Student: A tyrosine on a loop stands out at this site on nicotinamide-nucleotide amidase, among many glycines, alanines and serines. How does a 91-residue minibinder meet that surface?

The target is: MAPDRLDEDLANELLAKGLTVATAESCTAGLVAARLADRPGSSAYLVGGFVTYSNAAKISQLGVDADVLAEHGAVSEPVALAMARGARHRLETSFGISTTGVAGPGGGTPEKPVGLVHVAVSGPGGDAHLRLMLPGDRRRVRSDTVTELLRLLLDQARALP

The starting binder is: LGLVLKVQVTDEQLKEVMRRFDEFALRLFDEVDRLEAEAEDLDDEELEAKMDVVLRFPAKPNGDLVIEQTDAFKEEFEEFAEEIREYLASQ

Modelled complex:
Amino acid sequence: MAPDRLDEDLANELLAKGLTVATAESCTAGLVAARLADRPGSSAYLVGGFVTYSNAAKISQLGVDADVLAEHGAVSEPVALAMARGARHRLETSFGISTTGVAGPGGGTPEKPVGLVHVAVSGPGGDAHLRLMLPGDRRRVRSDTVTELLRLLLDQARALP
Amino acid sequence: LGLVLKVQVTDEQLKEVMRRFDEFALRLFDEVDRLEAEAEDLDDEELEAKMDVVLRFPAKPNGDLVIEQTDAFKEEFEEFAEEIREYLASQ
């Protein structure tokens, strides 16, 4: 149930408060943007997005600090937060939201295994982050990432006056 | 600047175009991973750094969707763009 009620609740909250969203995606490619765009009327709040697979793209498009990337790696809390802030500032939206992680089947290491995903929301009430360890194949990891990110966004939007 | 697809879309068309865009982007991610795994002489981060995408969504229903991409994977982007244009023309 949660995904379709979640999407409706999120859209209603964004519309009611006149809030806008920009996305910054890595492991989810375009899936966050696609999930938001799936709902009729999304033009009122969905402004744009970035797909930044490589570290260089995160730096050039989103303004992620090269030293932060070098120190923490792309799949990390500081980079997820920087990506969300970058999207928010570049597209001048109320919220920026981000994903960076290892969706698989390859690309994992012992320290950053397949299923590790960081998501972040940057907004008027401050920033929020989740570290997720998600089971399943690439499709499931990507889908569950989007659900948890949108739940985090809804929580942040609801917390605003 | 770079490669640009700009199309006018209804809400239902936007849904389908974005579904196809996600699949396209994921295919490009797989191609980058494959190239990095196979080639020692794949030029490092500069080649991958040139693959990025910016999306601008319509401000109103039936407005313009804009997809911008850097020059990397030009042939793939142009094939994707043609598929989208054909889909929209068939509606």
């Amino acid at each position: 149930m949660a995904p379709d009620r979640l999407d409706e609740d999120l859209a209603n909250e964004l519309l009611a408060k006149g809030l806008t969203v920009a996305t910054a995606e890595s492991c989810t490619a375009g899936l966050v943007a696609a999930r938001l765009a799936d709902r009729p009327g999304s033009s009122a709040y969905l402004v744009g997005g970035f797909v930044t697979y490589s570290n260089a793209a995160k730096i050039s498009q989103l303004g992620v600090d090269a030293d932060v990337l070098a120190e923490h790696g792309a799949v990390s809390e500081p980079v997820a937060l920087a990506m969300a802030r970058g999207a928010r500032h570049r597209l001048e939206t109320s919220f920026g939201i981000s994903t960076t992680g290892v969706a698989g089947p390859g690309g994992g290491t012992p320290e950053k295994p397949v299923g590790l995903v960081h998501v972040a929301v940057s907004g008027p009430g401050g920033d929020a982050h989740l570290r997720l360890m998600l089971p399943g194949d690439r499709r499931r990891v990507r889908s569950d990432t989007v659900t948890e990110l949108l739940r985090l966004l809804l929580d942040q939007a609801r917390a605003l006056p | 600047l770079g490669l640009v697809l700009k199309v006018q879309v209804t809400d239902e068309q936007l849904k389908e175009v974005m579904r196809r865009f996600d699949e396209f982007a994921l295919r490009l991610f797989d191609e980058v991973d494959r190239l990095e795994a196979e080639a020692e002489d794949l030029d490092d981060e500069e080649l991958e750094a040139k693959m990025d995408v910016v999306l601008r969504f319509p401000a109103k229903p039936n407005g313009d969707l804009v997809i911008e991409q850097t020059d990397a994977f030009k042939e793939e982007f142009e094939e994707f763009a043609e598929e989208i244009r054909e889909y929209l023309a068939s509606q």

Tutor: Every structure and binding outcome here is computed, and none is measured. The binder's first helix runs from the target's Pro40 and Asp38, past Gly30, Arg142 and Arg138, to that tyrosine, Tyr53. The binder's second strand pairs with the target's backbone at Val47 and Gly49. Each mutant is compared with the parent, meaning the best design so far.

Student: Does the binder's Asp11Trp mutant show enhanced affinity over the parent?

Tutor: No, predicted affinity is greatly diminished. In the first helix, Asp11 rests against the target's Pro40 and hydrogen bonds to the Gly41 backbone. Tryptophan instead meets the target's Ala37, Ser43 and Leu46, and the binder shifts. The bulky ring probably cannot fit without disturbing contacts further along the helix.

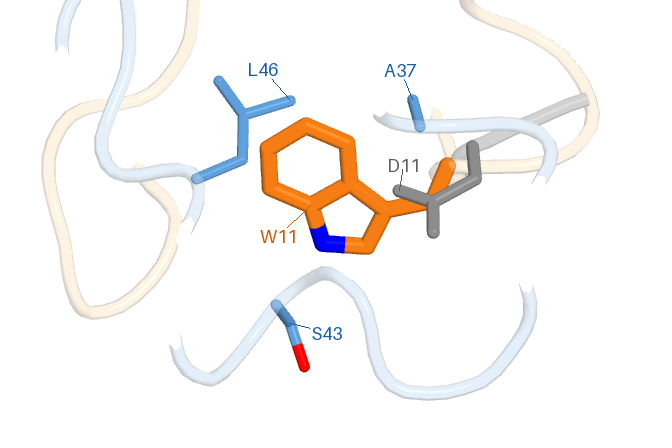
Asp11Trp, with the old binder laid onto the new pose, shows the old side chain in gray, the new in orange, and target Ala37, Ser43 and Leu46 in blue. In every panel, a dashed line is a polar contact in that particular model; some don't hold up in repeat predictions, and the text doesn't count them.

Student: Does Leu26Val weaken or strengthen binding?

Tutor: It weakens predicted binding. Leucine reaches from the first helix to the target's Arg138 and Arg142, whereas valine only grazes them and Ala29. The salt bridge from binder Lys15 to target Asp38 also disappears. Valine branches close to the backbone, which may unsettle how this helix sits.

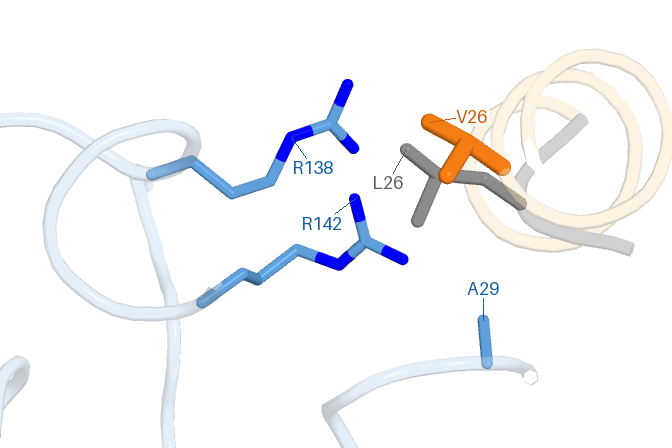
Leu26Val is shown with target Ala29, Arg138 and Arg142.

Student: Suppose I can only afford mutants that improve binding. Does Leu14Phe qualify?

Tutor: It doesn't; modelled binding is flat. This helix position keeps its contact with the target's Ala37, and the ring adds Leu46. However, the pose moves and binder Met18 leaves target Ala33 and Ala34, so gains and losses may cancel.

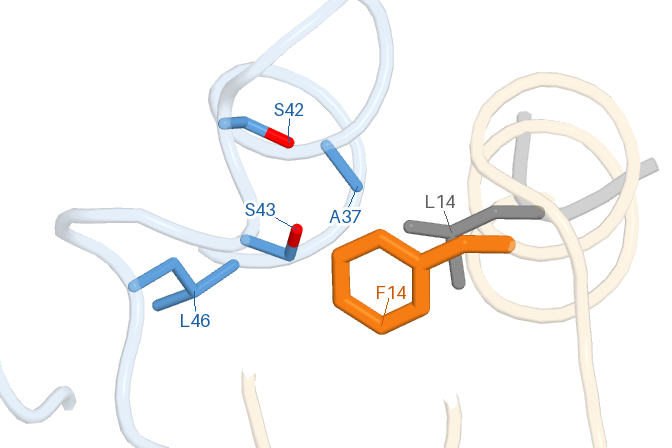
Leu14Phe appears beside target Ala37, Ser42, Ser43 and Leu46.

Student: Tell me whether Phe57Ile binds better or worse than the parent.

Tutor: Worse, by prediction. From the binder's second strand, phenylalanine lies against the target's Ala33, Leu46, Val47 and Gly48, with a backbone hydrogen bond to Val47. Isoleucine loses that bond and only brushes Val47 and Gly48. A broad ring seems to cover this patch in a way that a smaller hydrophobic group cannot.

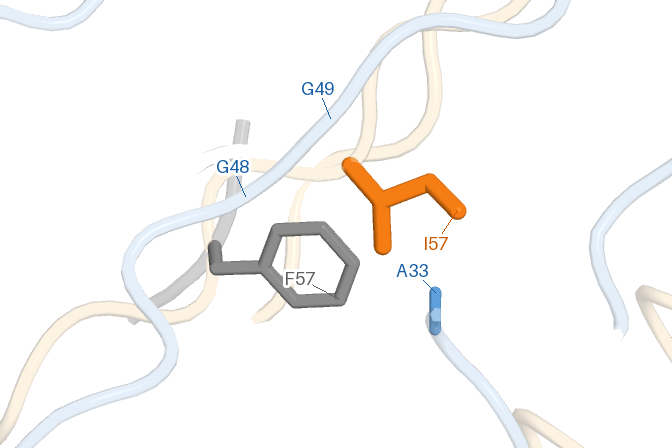
Phe57Ile is shown near target Ala33, Gly48 and Gly49, with the old binder laid onto the new pose.

Student: Is the effect of Leu14Glu on affinity positive, negative or null?

Tutor: The computed effect is negative. Leucine sits against the target's Ala37, while glutamate makes only glancing contact with Ala37 and Ser42. Since phenylalanine is tolerated here, the likely trouble is placing a charge beside a nonpolar methyl group.

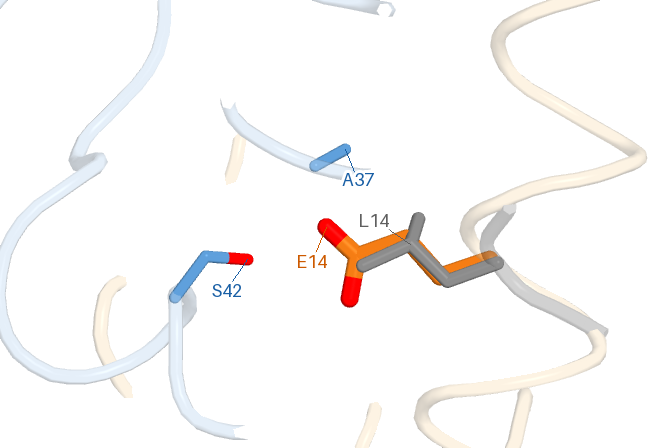
Leu14Glu is drawn with target Ala37 and Ser42.

Student: Does Asp22Ala enhance affinity over the parent?

Tutor: Yes, predicted affinity is enhanced, and this mutant becomes the parent. Aspartate, in the first helix, hydrogen bonds to the backbone of target Gly30 and Leu31 and forms a salt bridge with Arg142. Alanine gives up those bonds but still nestles against Gly30 and Leu31. Binder Asp30 now pairs with target Arg142, binder Leu26 reaches target Leu31, and binder Glu36 bonds to target Tyr53. Stripping water from a carboxylate in so close a space may cost more than its bonds repay.

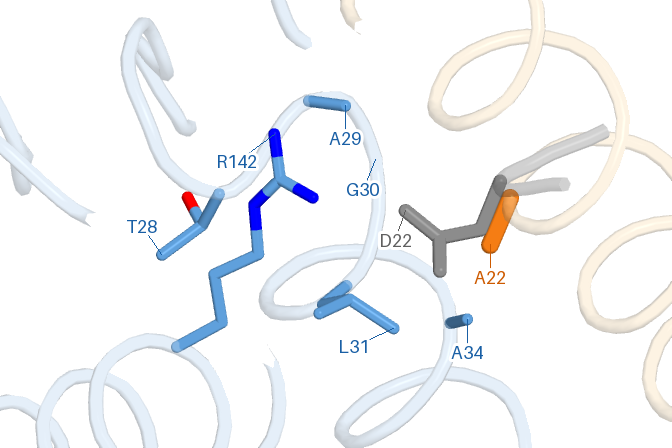
Asp22Ala is shown among target Thr28, Ala29, Gly30, Leu31, Ala34 and Arg142.

Student: Does Phe57Pro weaken or strengthen binding?

Tutor: It sharply weakens expected binding. Proline still meets the target's Leu46 and Gly48 and adds Val47, but loses the ring's contact with Ala33. That alone hardly explains so large a drop. Proline restricts the backbone and lacks an amide hydrogen, so it probably suits this strand poorly.

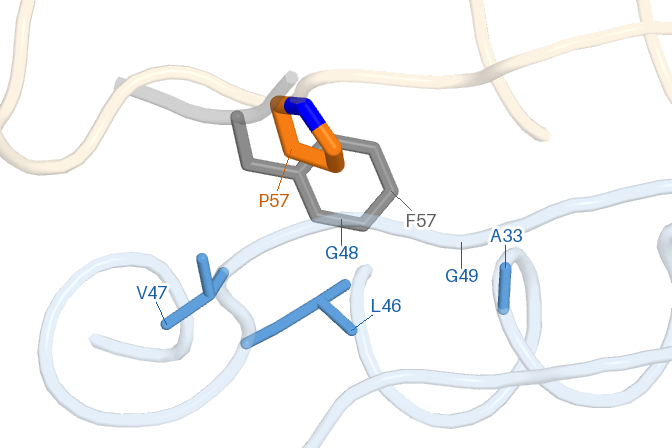
Phe57Pro appears with target Ala33, Leu46, Val47, Gly48 and Gly49.

Student: Would Ala25Ile earn a place in a budget reserved for improvements?

Tutor: It wouldn't; predicted binding goes down. Either side chain contacts the target's Ala29 from the first helix. With isoleucine, though, binder Ala22 loses target Gly30, binder Phe29 loses target Ser26, and binder Asp30 loses its bridge to target Arg142. The extra bulk may prop the helix away from the surface.

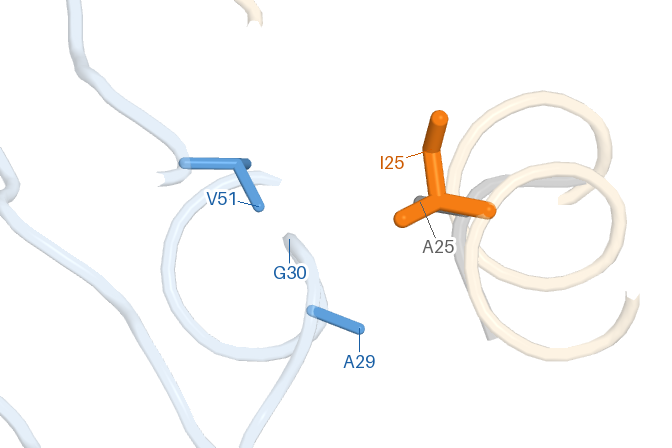
Ala25Ile is drawn beside target Ala29, Gly30 and Val51.

Student: With Ala22 now in the parent, does Leu14Phe leave binding better or worse?

Tutor: Neither; predicted binding looks about equal. Here leucine only skims the target's Ala37 and Ser42, while phenylalanine settles against Ala37, Ser43 and Leu46. The fuller contact brings no clear benefit, and leucine stays.

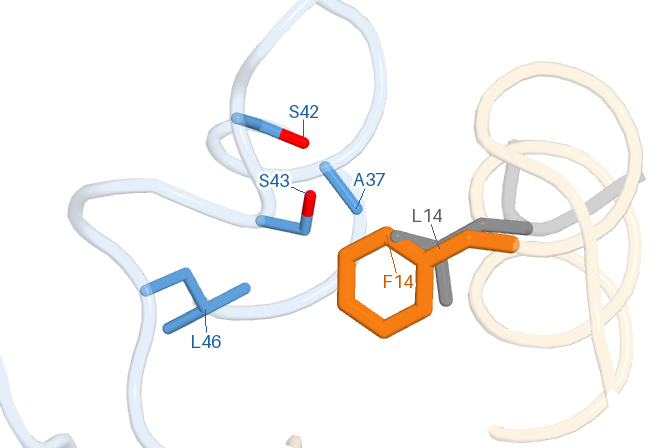
Leu14Phe is shown with target Ala37, Ser42, Ser43 and Leu46.

Student: Is the effect of Pro58Val positive, negative or null?

Tutor: Positive in the predictions, so this change joins Asp22Ala in the parent. Proline, in the second strand, has no steady target contact, and valine only lightly meets the target's Val47, Gly48 and Leu91. Elsewhere, binder Met51 gains a backbone hydrogen bond with target Ser54, and binder Val54 reaches target Thr52. Valine favors extended backbones, so the benefit plausibly comes from a better-shaped strand.

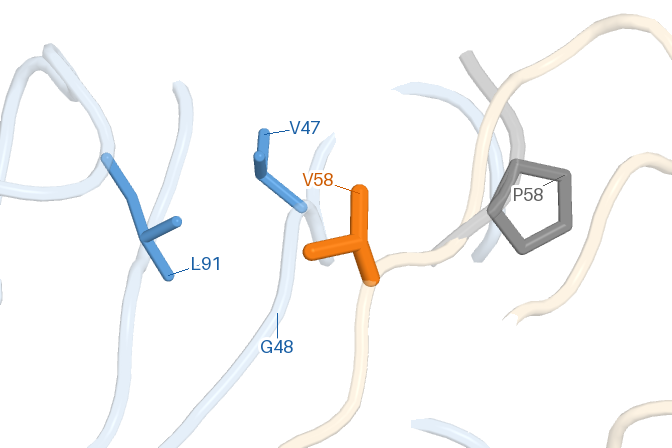
Pro58Val appears near target Val47, Gly48 and Leu91, with the old binder laid onto the new pose.

Student: Does the Glu36Ser mutant show higher affinity than this parent?

Tutor: No, computed affinity is comparable. Glutamate hydrogen bonds from the first helix to the target's Tyr53, which the shorter serine scarcely reaches. The backbone bond between binder Met51 and target Ser54 also goes, suggesting that neither bond is essential.

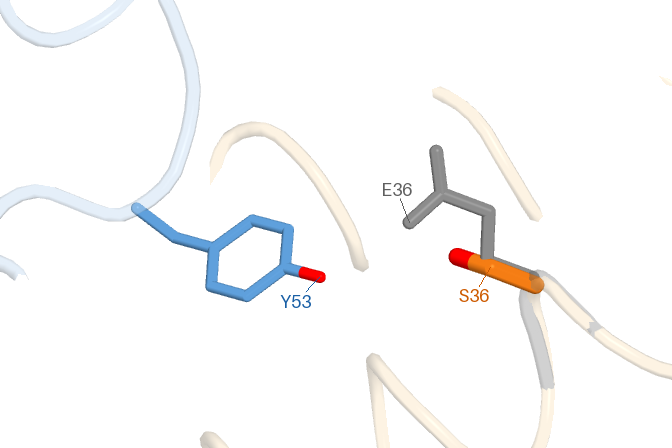
Glu36Ser is drawn with target Tyr53.

Student: Does Pro61Asp strengthen binding or weaken it?

Tutor: Neither; it is predicted to hold steady. This proline lies in a binder loop and just brushes the target's Ser43, while aspartate brushes Ser43 and Ala44. At the rim, the new charge can probably stay in water, and a loop accommodates proline more easily than a strand does.

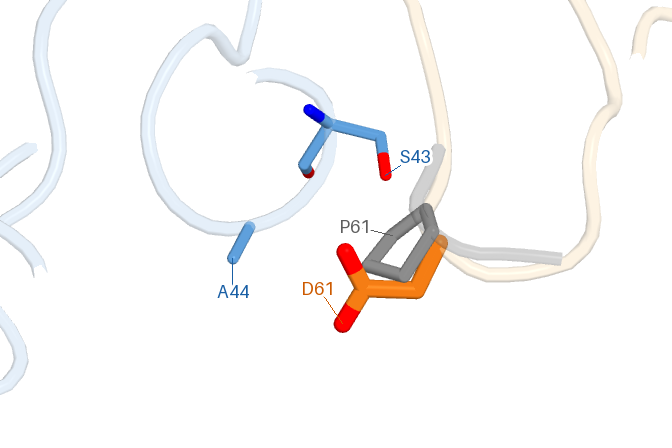
Pro61Asp is shown beside target Ser43 and Ala44.

Student: If I pay only for better binding, does Leu26Gly qualify?

Tutor: It doesn't; expected binding is flat. In this parent, leucine lies against the target's Ala29, Leu31 and Arg142. Glycine keeps only faint contact with Ala29 and Arg142, and binder Ala25 slips off target Ala29. The contacts don't explain why that costs so little.

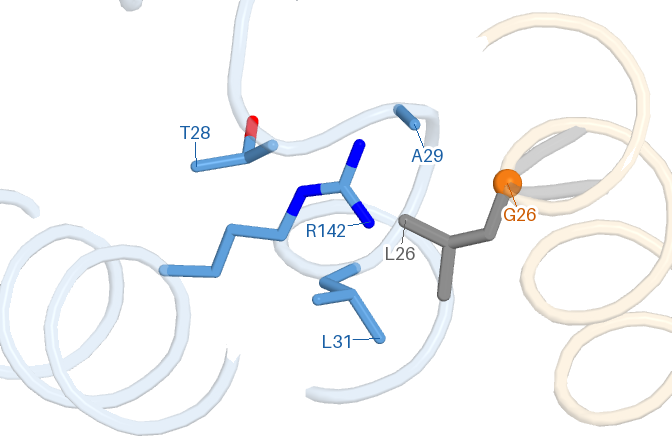
Leu26Gly appears with target Thr28, Ala29, Leu31 and Arg142.

Student: Tell me whether Leu26Ala binds better or worse.

Tutor: Neither; modelled binding is about equal. Alanine also gives up the target's Leu31 and only grazes Ala29 and Arg142, so leucine's bulk looks dispensable here. Valine's earlier setback may reflect its branched shape or its different parent, which still has Asp22 and Pro58. These mutants cannot separate the two explanations.

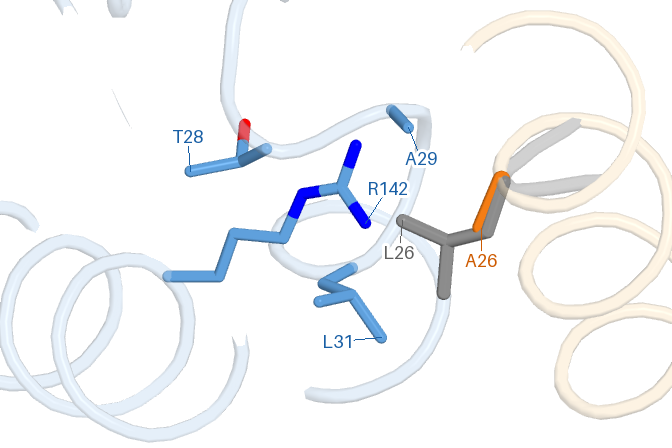
Leu26Ala is drawn among target Thr28, Ala29, Leu31 and Arg142.

Student: Is the binder's Val53Ile change positive, negative or null for affinity?

Tutor: The predicted effect is null. Both side chains sit on a loop, loosely touching the target's Val51, Thr52, Tyr53 and Ala57, so the added carbon apparently finds nothing to fill. Binder Asp33 loses its salt bridge to target Arg138 without evident cost.

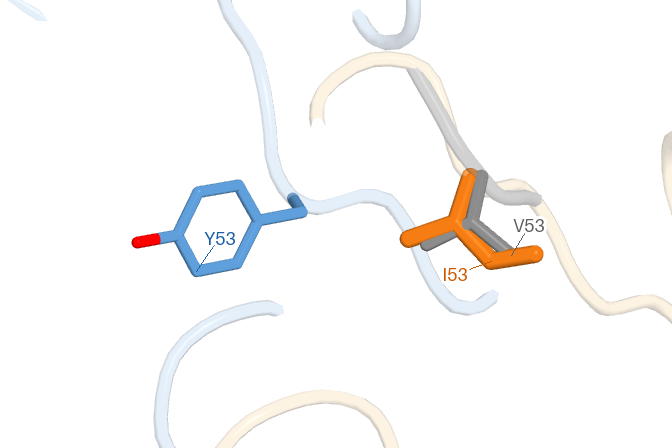
The binder's Val53Ile is shown beside target Tyr53.

Student: Does Arg56Glu enhance affinity over the parent?

Tutor: No, predicted affinity is comparable. Both residues lean from the second strand onto the target's Phe50, although the backbone bond from binder Met51 to target Ser54 is lost. Since reversing the charge matters little, the contact probably uses the nonpolar stem that both side chains share.

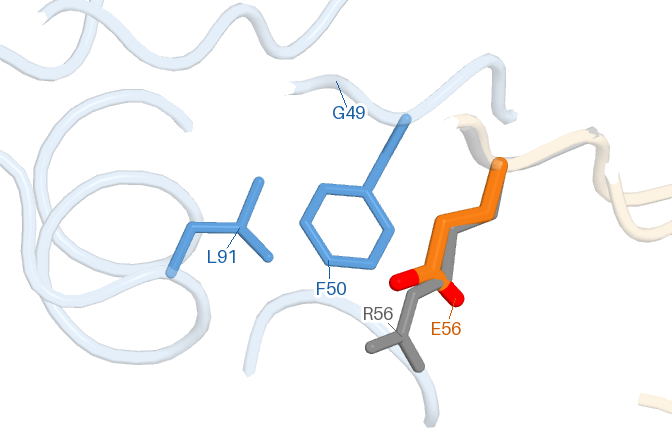
Arg56Glu appears with target Gly49, Phe50 and Leu91.

Student: Which design comes out best overall?

Tutor: Asp22Ala+Pro58Val, which is predicted to bind far better than the start, with a confidently modelled interface.

Its sequence is: LGLVLKVQVTDEQLKEVMRRFAEFALRLFDEVDRLEAEAEDLDDEELEAKMDVVLRFVAKPNGDLVIEQTDAFKEEFEEFAEEIREYLASQ

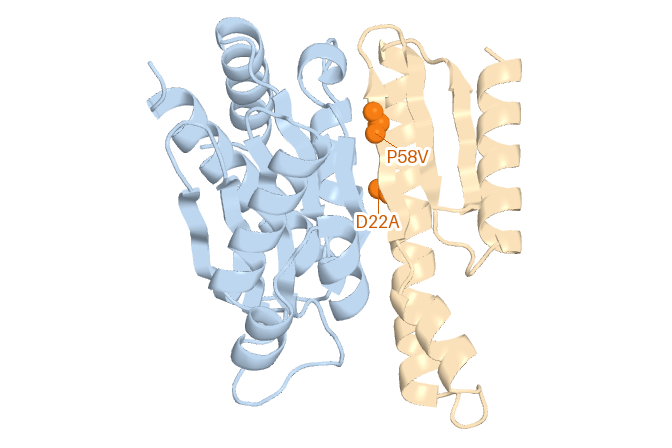
The final complex shows the target in pale blue and the binder in pale orange, with the Asp22Ala+Pro58Val side chains as orange spheres.

Student: So what does this target want from a binder?

Tutor: The predictions favor a close-fitting helix beside a paired strand. On the helix, small side chains at binder positions 22 and 25 suit the target's Ala29, Gly30 and Leu31. Larger nonpolar residues flank them: binder Met18 meets target Ala37, binder Phe21 meets target Val51, and binder Phe29 reaches target Tyr53. Charges lie further out, with binder Lys15 facing target Asp38, and binder Asp30 and Asp33 facing the target's arginines. Those flanking and charged roles are read from the structures alone, since no mutant changes them.

On the strand, the predictions favor an aromatic ring at binder position 57, over the target's Ala33, Leu46 and Gly48, and a strand-forming residue such as valine at 58. In the best design, binder Leu55, Phe57 and Ala59 make backbone hydrogen bonds with target Val51, Gly49 and Val47, respectively. Binder position 14 accepts leucine or phenylalanine, while 36, 53, 56 and 61 tolerate the changes tried.

In the binder, the predictions argue against tryptophan at 11, a negative charge at 14 or 22, isoleucine at 25 or 57, valine at 26 at least in the starting design, and proline at either 57 or 58.